# Substitutions in a minibinder against TsaE

The target was TsaE from Candidatus Wildermuthbacteria, a protein involved in making the tRNA modification threonylcarbamoyladenosine. Its binding site consisted of a lysine-rich strand, a neighbouring loop bearing hydrophobic side chains, and a nearby loop and helix of mixed character.

Target sequence: MKKSIHSSSYKATQRIAKELAQTILKSPKRKGALVLALKGELGAGKTTFVQGLVKGLGIKENVLSPTFLIIKKYKIQDAKYKLQNLYHIDCYRLKSPGELLQLGWKEIIADPNNVVVVEWADHVKSIIPKDAVWLSFFHVRKQPKVRTIVITIPSRGTKL

Starting minibinder of 82 residues: DDPIILIKMLKDDESGEELEVEMRLRIPPGKEAEEIYDKVQEELERIIEESGGDEKEIIRRVRELAKKYGAKLTIRFTPLEQ

Predicted structure:
């Protein structure tokens, strides 16, 4: 399934992400981690989306640019949900999928208690699970605050 | 496998060319490994924020952090491709 959403501002982008987070928290248990694979040009709204996702999962920590840290782990504090961790991974500076594999990628995505959001996921496309949800972020010409977010959900592999 | 925290940043070498600095902290295995990973990550974020991009200061404090938690630190410097 493919869905296109227009976002009129950074606040709207965060609101879309918060709504997705609420859906994720109420979703049935998976066999592995839910992987959200983000792609788009610099400044297209990926990190803004992650900020909204983090807030929507009830995480109180601030989302800093992960320019230095490749993987940031956040704990999901609400014990009534089955999810335990959000992993924020930024592949911008990775030279190959092999670097991500060395950081425990396979273990991270095998654990159904994890949600994984990957920025610049196209840099490591070969190791992104086939049941990952892809989010593509686009600028809109002549509308500098507007973004288009295209969400691609695999037909039978992922339930949101 | 042991948890690893990867840090990548830029510095200039003695000739003025840019280098990528890659630091890997390998957390010691054991039942406290997850707690140590979380504490190390939190302190790393503080070090990076407080050091204001000063790579020598970041490296110095990361070495101290690695000793504090018994983490194995490896550091690599690579030329940045043009």
């Amino acid at each position: 399934m493919k869905k296109s959403i227009h976002s009129s501002s950074y606040k709207a982008t965060q609101r879309i992400a918060k709504e997705l987070a609420q859906t994720i928290l109420k979703s049935p248990k998976r066999k592995g981690a839910l992987v959200l694979a983000l792609k788009g040009e610099l400044g297209a709204g990926k990190t803004t989306f992650v900020q909204g996702l983090v807030k929507g999962l009830g995480i109180k920590e601030n989302v800093l640019s992960p320019t230095f840290l490749i993987i940031k782990k956040y704990k999901i504090q609400d014990a009534k949900y089955k999810l335990q961790n959000l992993y924020h991974i930024d592949c911008y500076r990775l030279k190959s999928p092999g670097e991500l594999l060395q950081l425990g990628w396979k273990e991270i995505i095998a654990d159904p208690n994890n949600v994984v959001v990957v920025e610049w996921a196209d840099h490591v496309k070969s190791i992104i699970p086939k049941d990952a949800v892809w989010l593509s972020f686009f600028h809109v010409r002549k509308q500098p605050k507007v973004r288009t977010i295209v969400i691609t959900i695999p037909s039978r592999g992922t339930k949101l | 496998d042991d948890p690893i925290i990867l840090i990548k940043m830029l510095k200039d070498d003695e000739s003025g060319e840019e280098l990528e600095v890659e630091m890997r902290l390998r957390i010691p295995p054991g039942k406290e490994a997850e707690e140590i990973y979380d504490k190390v990550q939190e302190e790393l974020e503080r070090i990076i924020e407080e050091s204001g991009g000063d790579e020598k200061e970041i490296i110095r404090r990361v070495r101290e952090l690695a000793k504090k938690y018994g983490a194995k630190l490896t550091i690599r410097f690579t030329p940045l491709e043009q």

All structures and outcomes came from calculation, and none from experiment.

At the start, the binder's first strand lay alongside the target, with backbone hydrogen bonds from binder Leu6 to target Ile70 and from binder Lys8 to target Phe68. Its second strand presented charged side chains to target Lys95, Glu99 and Gln102. Its first helix covered target Phe68 and Leu69 and formed salt bridges with target Lys72, Lys73 and Lys75. Every substitution was made in the binder, and each trial was compared with the best design up to that point, called the parent sequence.

1. Phenylalanine in place of both Lys8 and Leu10 was predicted to be damaging. Lys8 had rested against target Ile70 and Arg93, hydrogen-bonded to the backbone of that arginine and formed a salt bridge with target Glu99, whereas Leu10 had only grazed the arginine. The variant could not be placed reliably on the target. Phenylalanine cannot supply lysine's polar contacts, which may explain the result, but the two substitutions were not separated. Neither was kept.

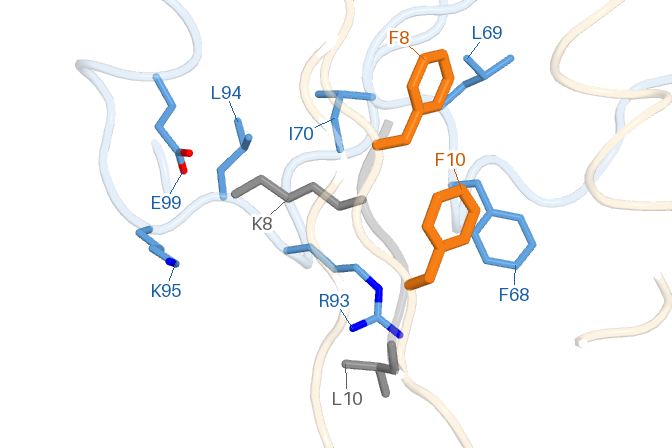
Phenylalanine in place of Lys8 and Leu10, overlaid on the parent's pose near target Phe68, Ile70, Arg93 and Glu99, with old side chains gray, new ones orange and target residues blue. Only one of the repeated predictions is pictured each time, with dashes for its possible hydrogen bonds; the description keeps to bonds found in a majority of the models.

2. Proline in place of Ile5, together with alanine in place of Tyr37, was predicted to be damaging, and the parent sequence stood. Ile5 had made only marginal contact with target Leu69, while Tyr37 had lain against target Lys73. No dependable model of the new complex emerged. Proline tends to disrupt a strand and alanine lacks the packing surface of a ring, so either could have been responsible.

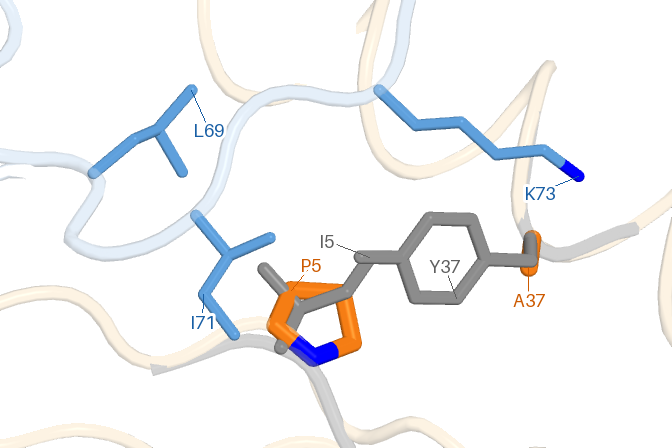
Alanine in place of Tyr37 and proline in place of Ile5, overlaid on the parent's pose beside target Leu69, Ile71 and Lys73.

3. With tyrosine in place of Leu44, the predicted effect was damaging. This leucine, in the first helix, had scarcely reached target Leu69. The larger ring may have been hard to accommodate among the surrounding side chains, but the variant's position on the target was too uncertain to show this. Leucine was retained.

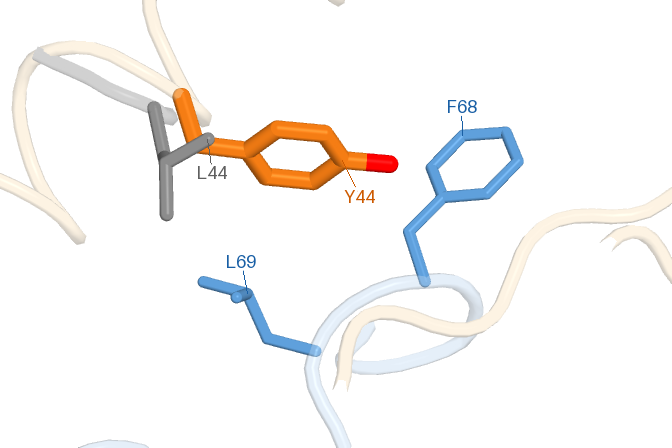
Tyrosine in place of Leu44, superimposed on the parent's pose near target Phe68 and Leu69.

4. Phenylalanine in place of Ile4 was predicted to be damaging and was discarded. Near the beginning of the first strand, Ile4 had made a hydrophobic contact with target Leu103. The variant had no well-defined placement. Since phenylalanine is also hydrophobic, the result suggested that size or shape mattered at this position.

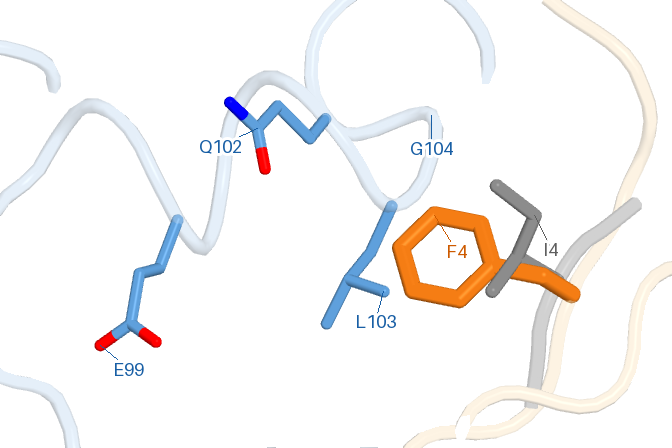
Phenylalanine in place of Ile4, overlaid on the parent's pose near target Glu99, Gln102 and Leu103.

5. A charge reversal, arginine in place of Asp38, was predicted to be damaging. From the first helix, the aspartate had formed salt bridges with target Lys73 and Lys75. Although the new complex could not be modelled with confidence, a positive side chain facing these lysines would probably have turned attraction into repulsion. Aspartate stayed.

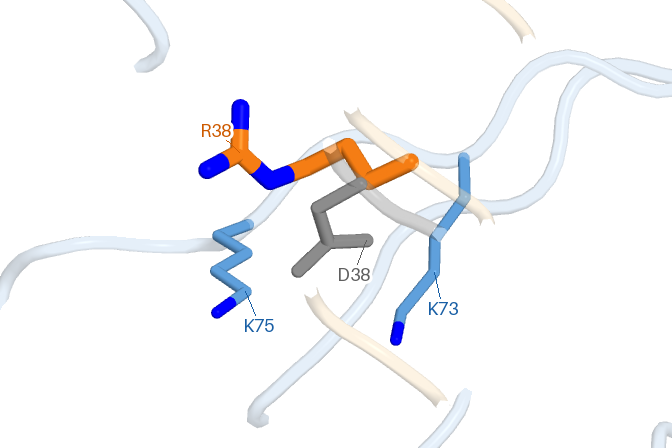
Arginine in place of Asp38, superimposed on the parent's pose beside target Lys73 and Lys75.

6. Valine in place of Ile4 was predicted to be damaging, leaving the parent sequence unchanged. Valine keeps isoleucine's branching but is one carbon smaller, and this variant also lacked a reliable placement. Taken with trial 4, the result suggested that isoleucine fitted against target Leu103 better than either a smaller or a bulkier side chain.

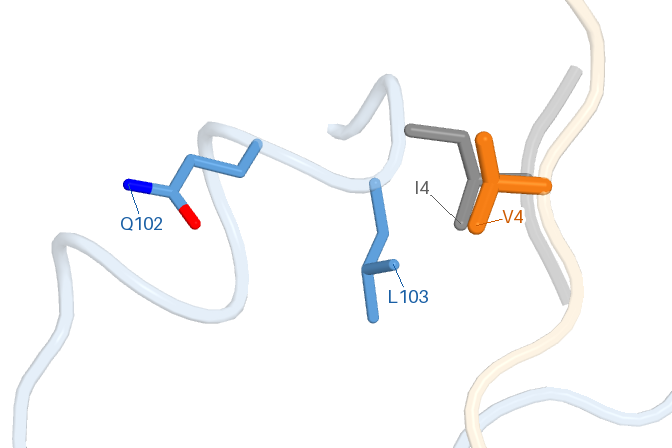
Valine in place of Ile4, with target Gln102 and Leu103.

7. For alanine in place of Asp1, the prediction was a damaging effect. The aspartate, at the binder's amino terminus, had sat near the similarly charged target Glu107, so removing its charge might have been expected to help. Instead, the binder's position became uncertain. The contacts did not explain this result, and the substitution was dropped.

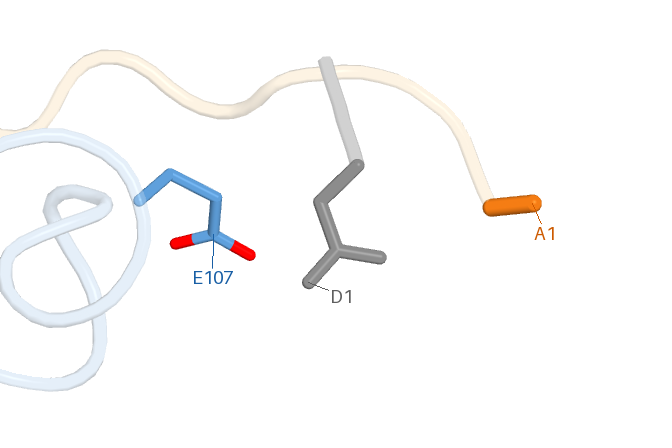
Alanine in place of Asp1, overlaid on the parent's pose near target Glu107.

8. Methionine in place of Glu45 was predicted to be advantageous. The glutamate, in the first helix, had lain against target Leu69 and Lys72 and formed a salt bridge with the latter. Methionine preserved the packing without the charge. Elsewhere, binder Gln41 gained a hydrogen bond to the backbone of target Ile71, and binder Asp1 no longer lay close to target Glu107. A flexible, uncharged side chain may have suited the target's leucine and the hydrocarbon stem of its lysine well enough to outweigh the lost salt bridge. This variant became the parent sequence.

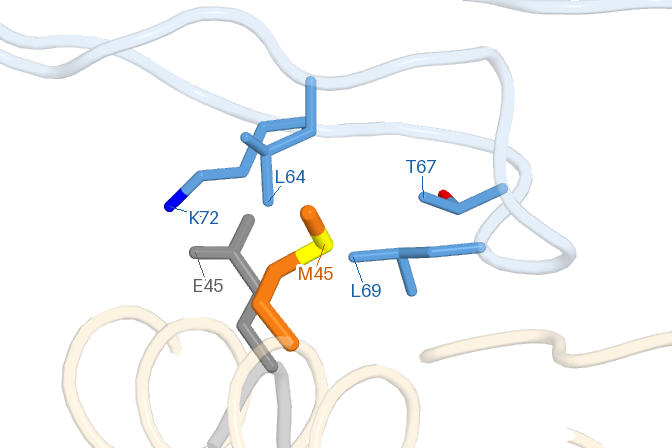
Methionine in place of Glu45, among target Leu64, Thr67, Leu69 and Lys72.

9. Tyrosine in place of Leu44, now beside Met45, was predicted to be severely damaging. As in trial 3, the leucine had only brushed target Leu69, and the tyrosine variant yielded no trustworthy arrangement of the complex. Losing so slight a contact did not account for so large an effect. The parent sequence kept its leucine.

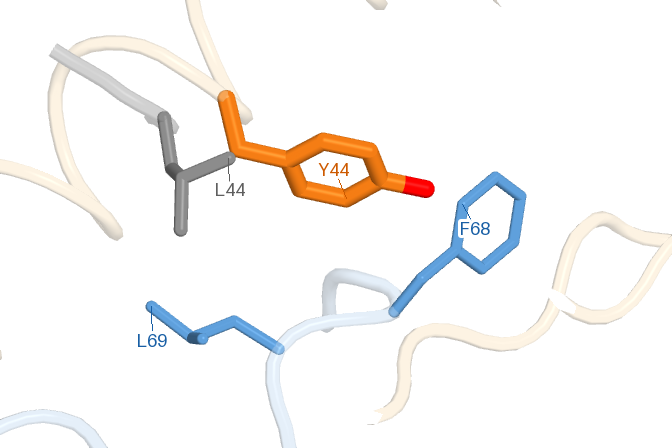
Tyrosine in place of Leu44, laid over the parent's pose with target Phe68 and Leu69.

10. Histidine in place of Met45 was predicted to be advantageous and was carried forward. Where methionine had touched target Leu69 and Lys72, histidine lay against target Leu64, Lys72 and Tyr74 and hydrogen-bonded to the backbone of target Asn62. Binder Glu49 lost its contact with target Leu64. The benefit plausibly came from a ring able to pack and form a hydrogen bond at once.

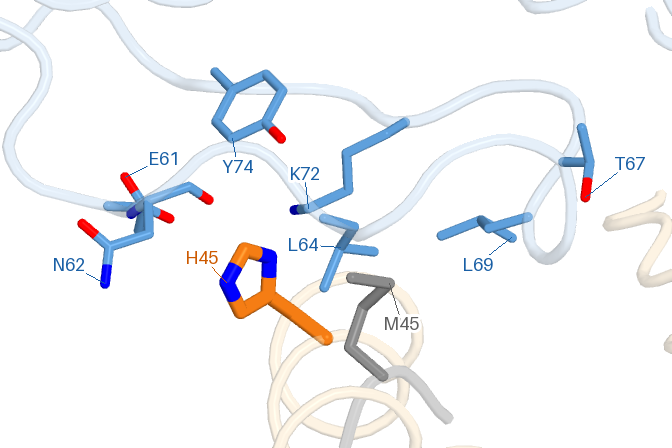
Histidine in place of Met45, with target Asn62, Leu64, Leu69, Lys72 and Tyr74.

11. A strongly damaging effect was predicted for valine in place of Leu6. Like leucine, valine paired its backbone with target Ile70 and touched the side chains of target Ile70 and Leu103. The contact that disappeared was elsewhere, a hydrogen bond from binder Arg24 to target Gln102. The shorter side chain may have filled the hydrophobic space less snugly, though the contacts only partly explained the size of the effect. Leucine was retained.

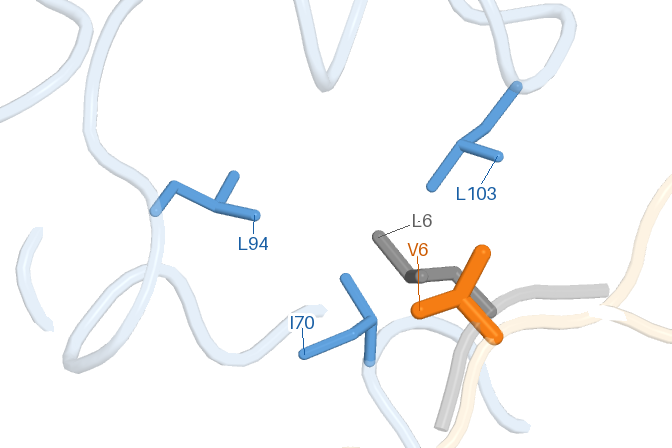
Valine in place of Leu6, near target Ile70, Leu94 and Leu103.

12. Arginine in place of Lys8 and proline in place of Leu10 were together predicted to be advantageous. Arginine kept the hydrogen bonds to the backbones of target Phe68 and Arg93 and the salt bridge with target Glu99. It still lay against target Arg93, but exchanged packing with target Ile70 for packing with target Lys95, despite their shared positive charge. Proline touched target Phe68 as well as target Arg93, on which the leucine had by then come to rest. Binder Glu18 gained salt bridges with target Arg93 and Lys95, binder His45 reached target Leu69, and binder Glu22 was no longer close to target Glu99. Against this, binder Leu6 lost its hydrogen bond and packing with target Ile70. Fuller engagement of the target's Arg93 loop may have outweighed that loss, although neither substitution could be credited alone. Both entered the parent sequence.

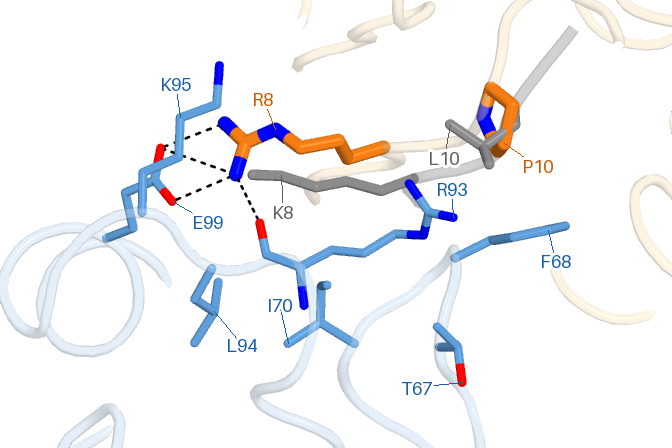
Arginine in place of Lys8 and proline in place of Leu10, with target Phe68, Ile70, Arg93, Lys95 and Glu99.

13. The combination of glutamine in place of Pro3, tyrosine in place of Leu44, methionine in place of His45 and valine in place of Ala71 was predicted to be advantageous. Binder positions 3 and 71 made no persistent contact with the target before or after. Tyr44 kept the packing that leucine now had with target Leu69 and added a hydrogen bond to the backbone of target Thr67. In the parent, His45 had touched target Leu69 and Lys72 and hydrogen-bonded to the backbone of target Ile71; Met45 instead lay across target Leu64, Thr67 and Lys72. Binder Leu6 recovered its contacts with target Ile70, and binder Ile7 shifted from target Leu69 to Phe68. Binder Ile48 left target Leu69, and binder Glu18 lost its salt bridge with target Lys95. Because tyrosine alone had been unfavourable in trials 3 and 9, its effect probably depended on the surrounding sequence. All four substitutions were carried forward, with their separate contributions unresolved.

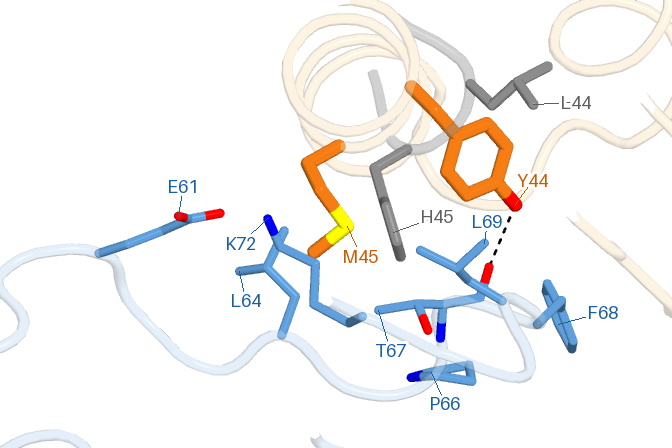
Methionine in place of His45 and tyrosine in place of Leu44, near target Leu64, Thr67, Leu69 and Lys72.

14. Methionine in place of Ile5, phenylalanine in place of Leu6, and glutamine in place of both Arg8 and Met9 were predicted to be severely damaging as a group. Ile5 had hardly touched the target, but Leu6 and Arg8 had provided the backbone pairing, and Met9 had rested on target Phe68. No credible placement was found for the variant. Crowding near target Ile70 and Leu103, or loss of the salt bridge with target Glu99, could have contributed, but no single cause was isolated. The parent sequence stood.

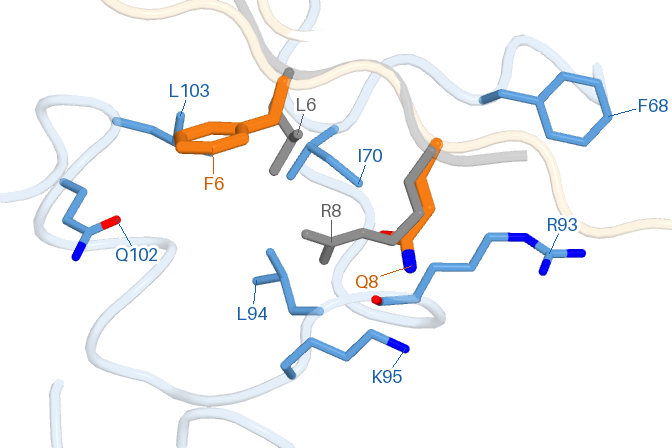
Glutamine in place of Arg8 and phenylalanine in place of Leu6, overlaid on the parent's pose near target Phe68, Ile70, Arg93, Lys95 and Leu103.

15. With asparagine in place of Glu20 and leucine in place of Ile48, the predicted effect was strongly damaging. Glu20, in the second strand, had formed a salt bridge with target Lys95, whereas asparagine merely skimmed target Arg93. Binder Glu22 took over the pairing with that lysine. Leu48 kept isoleucine's contact with target Thr67 and also reached target Phe68. The new contacts apparently did not compensate for the lost charge, the altered side-chain shape, or both. Neither substitution was kept.

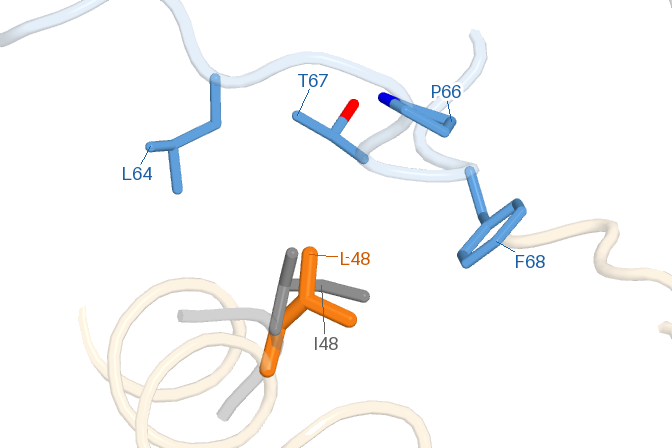
Leucine in place of Ile48, with target Leu64, Pro66, Thr67 and Phe68.

16. Leucine in place of Ile7, isoleucine in place of Pro10, phenylalanine in place of Met45 and tyrosine in place of Glu49 were jointly predicted to be highly damaging. Between them, the original residues had covered target Leu64, Thr67, Phe68, Lys72 and Arg93. The variant was modelled in a different position, with binder Leu7 pairing with the backbone of target His6 and Ser8 and binder Phe45 lying against target His6 and Val140. Binder Ile10 had no lasting contact, and binder Tyr49 only grazed target Gln143. The relocation suggested a poorer fit to the original site, without showing which substitution caused it. All were discarded.

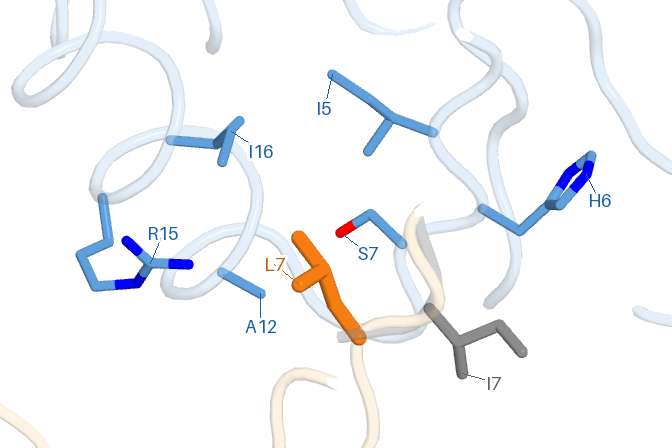
Leucine in place of Ile7, with the parent binder overlaid on the variant's pose near target Ile5, His6, Ser7, Ala12 and Ile16.

The best design was the one from trial 13, which was predicted to be far better than the starting binder and had a confidently modelled interface. It differed from the start by Gln3, Arg8, Pro10, Tyr44, Met45 and Val71.

Final sequence: DDQIILIRMPKDDESGEELEVEMRLRIPPGKEAEEIYDKVQEEYMRIIEESGGDEKEIIRRVRELAKKYGVKLTIRFTPLEQ

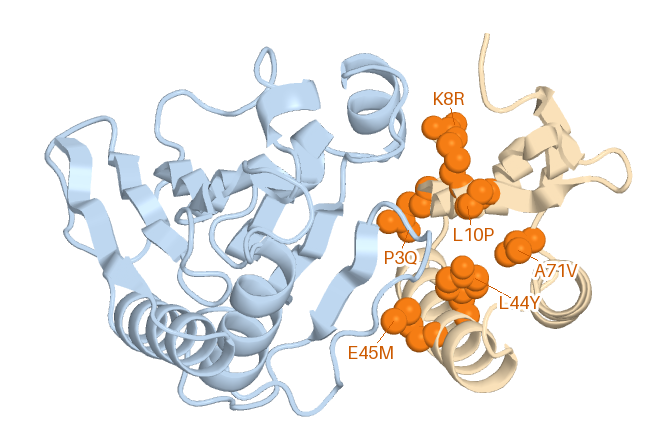
The whole final complex, with the target pale blue, the binder pale orange and the side chains that differ from the start shown as orange spheres.

The predictions favoured a binder whose first strand paired with the backbone of target Phe68 and Ile70. Along that strand, they preferred isoleucine at position 4 and leucine at position 6 against target Leu103, with nonpolar residues at 7, 9 and 10 around target Phe68. Binder position 8 suited a long, positive side chain able to reach target Glu99 and the backbone of target Arg93, and arginine there did best in company with Pro10.

Along the binder's helix, the favoured design set acidic Glu34 and Asp38 against target Lys73, with Asp38 also reaching target Lys75, while binder Tyr37 supplied packing and binder Gln41 hydrogen-bonded to the target backbone. It also kept binder Glu20, in the second strand, opposite target Lys95. Not every target lysine called for an acid: at binder position 45, beside target Lys72, methionine or histidine was preferred to glutamate. Tyrosine at position 44 was tolerated only as part of a combination. The predictions argued against introducing that tyrosine alone, reversing the charge at 38, shortening the side chain at 4 or 6, placing phenylalanine at 4 or alanine at 1, and replacing much of the paired strand at once.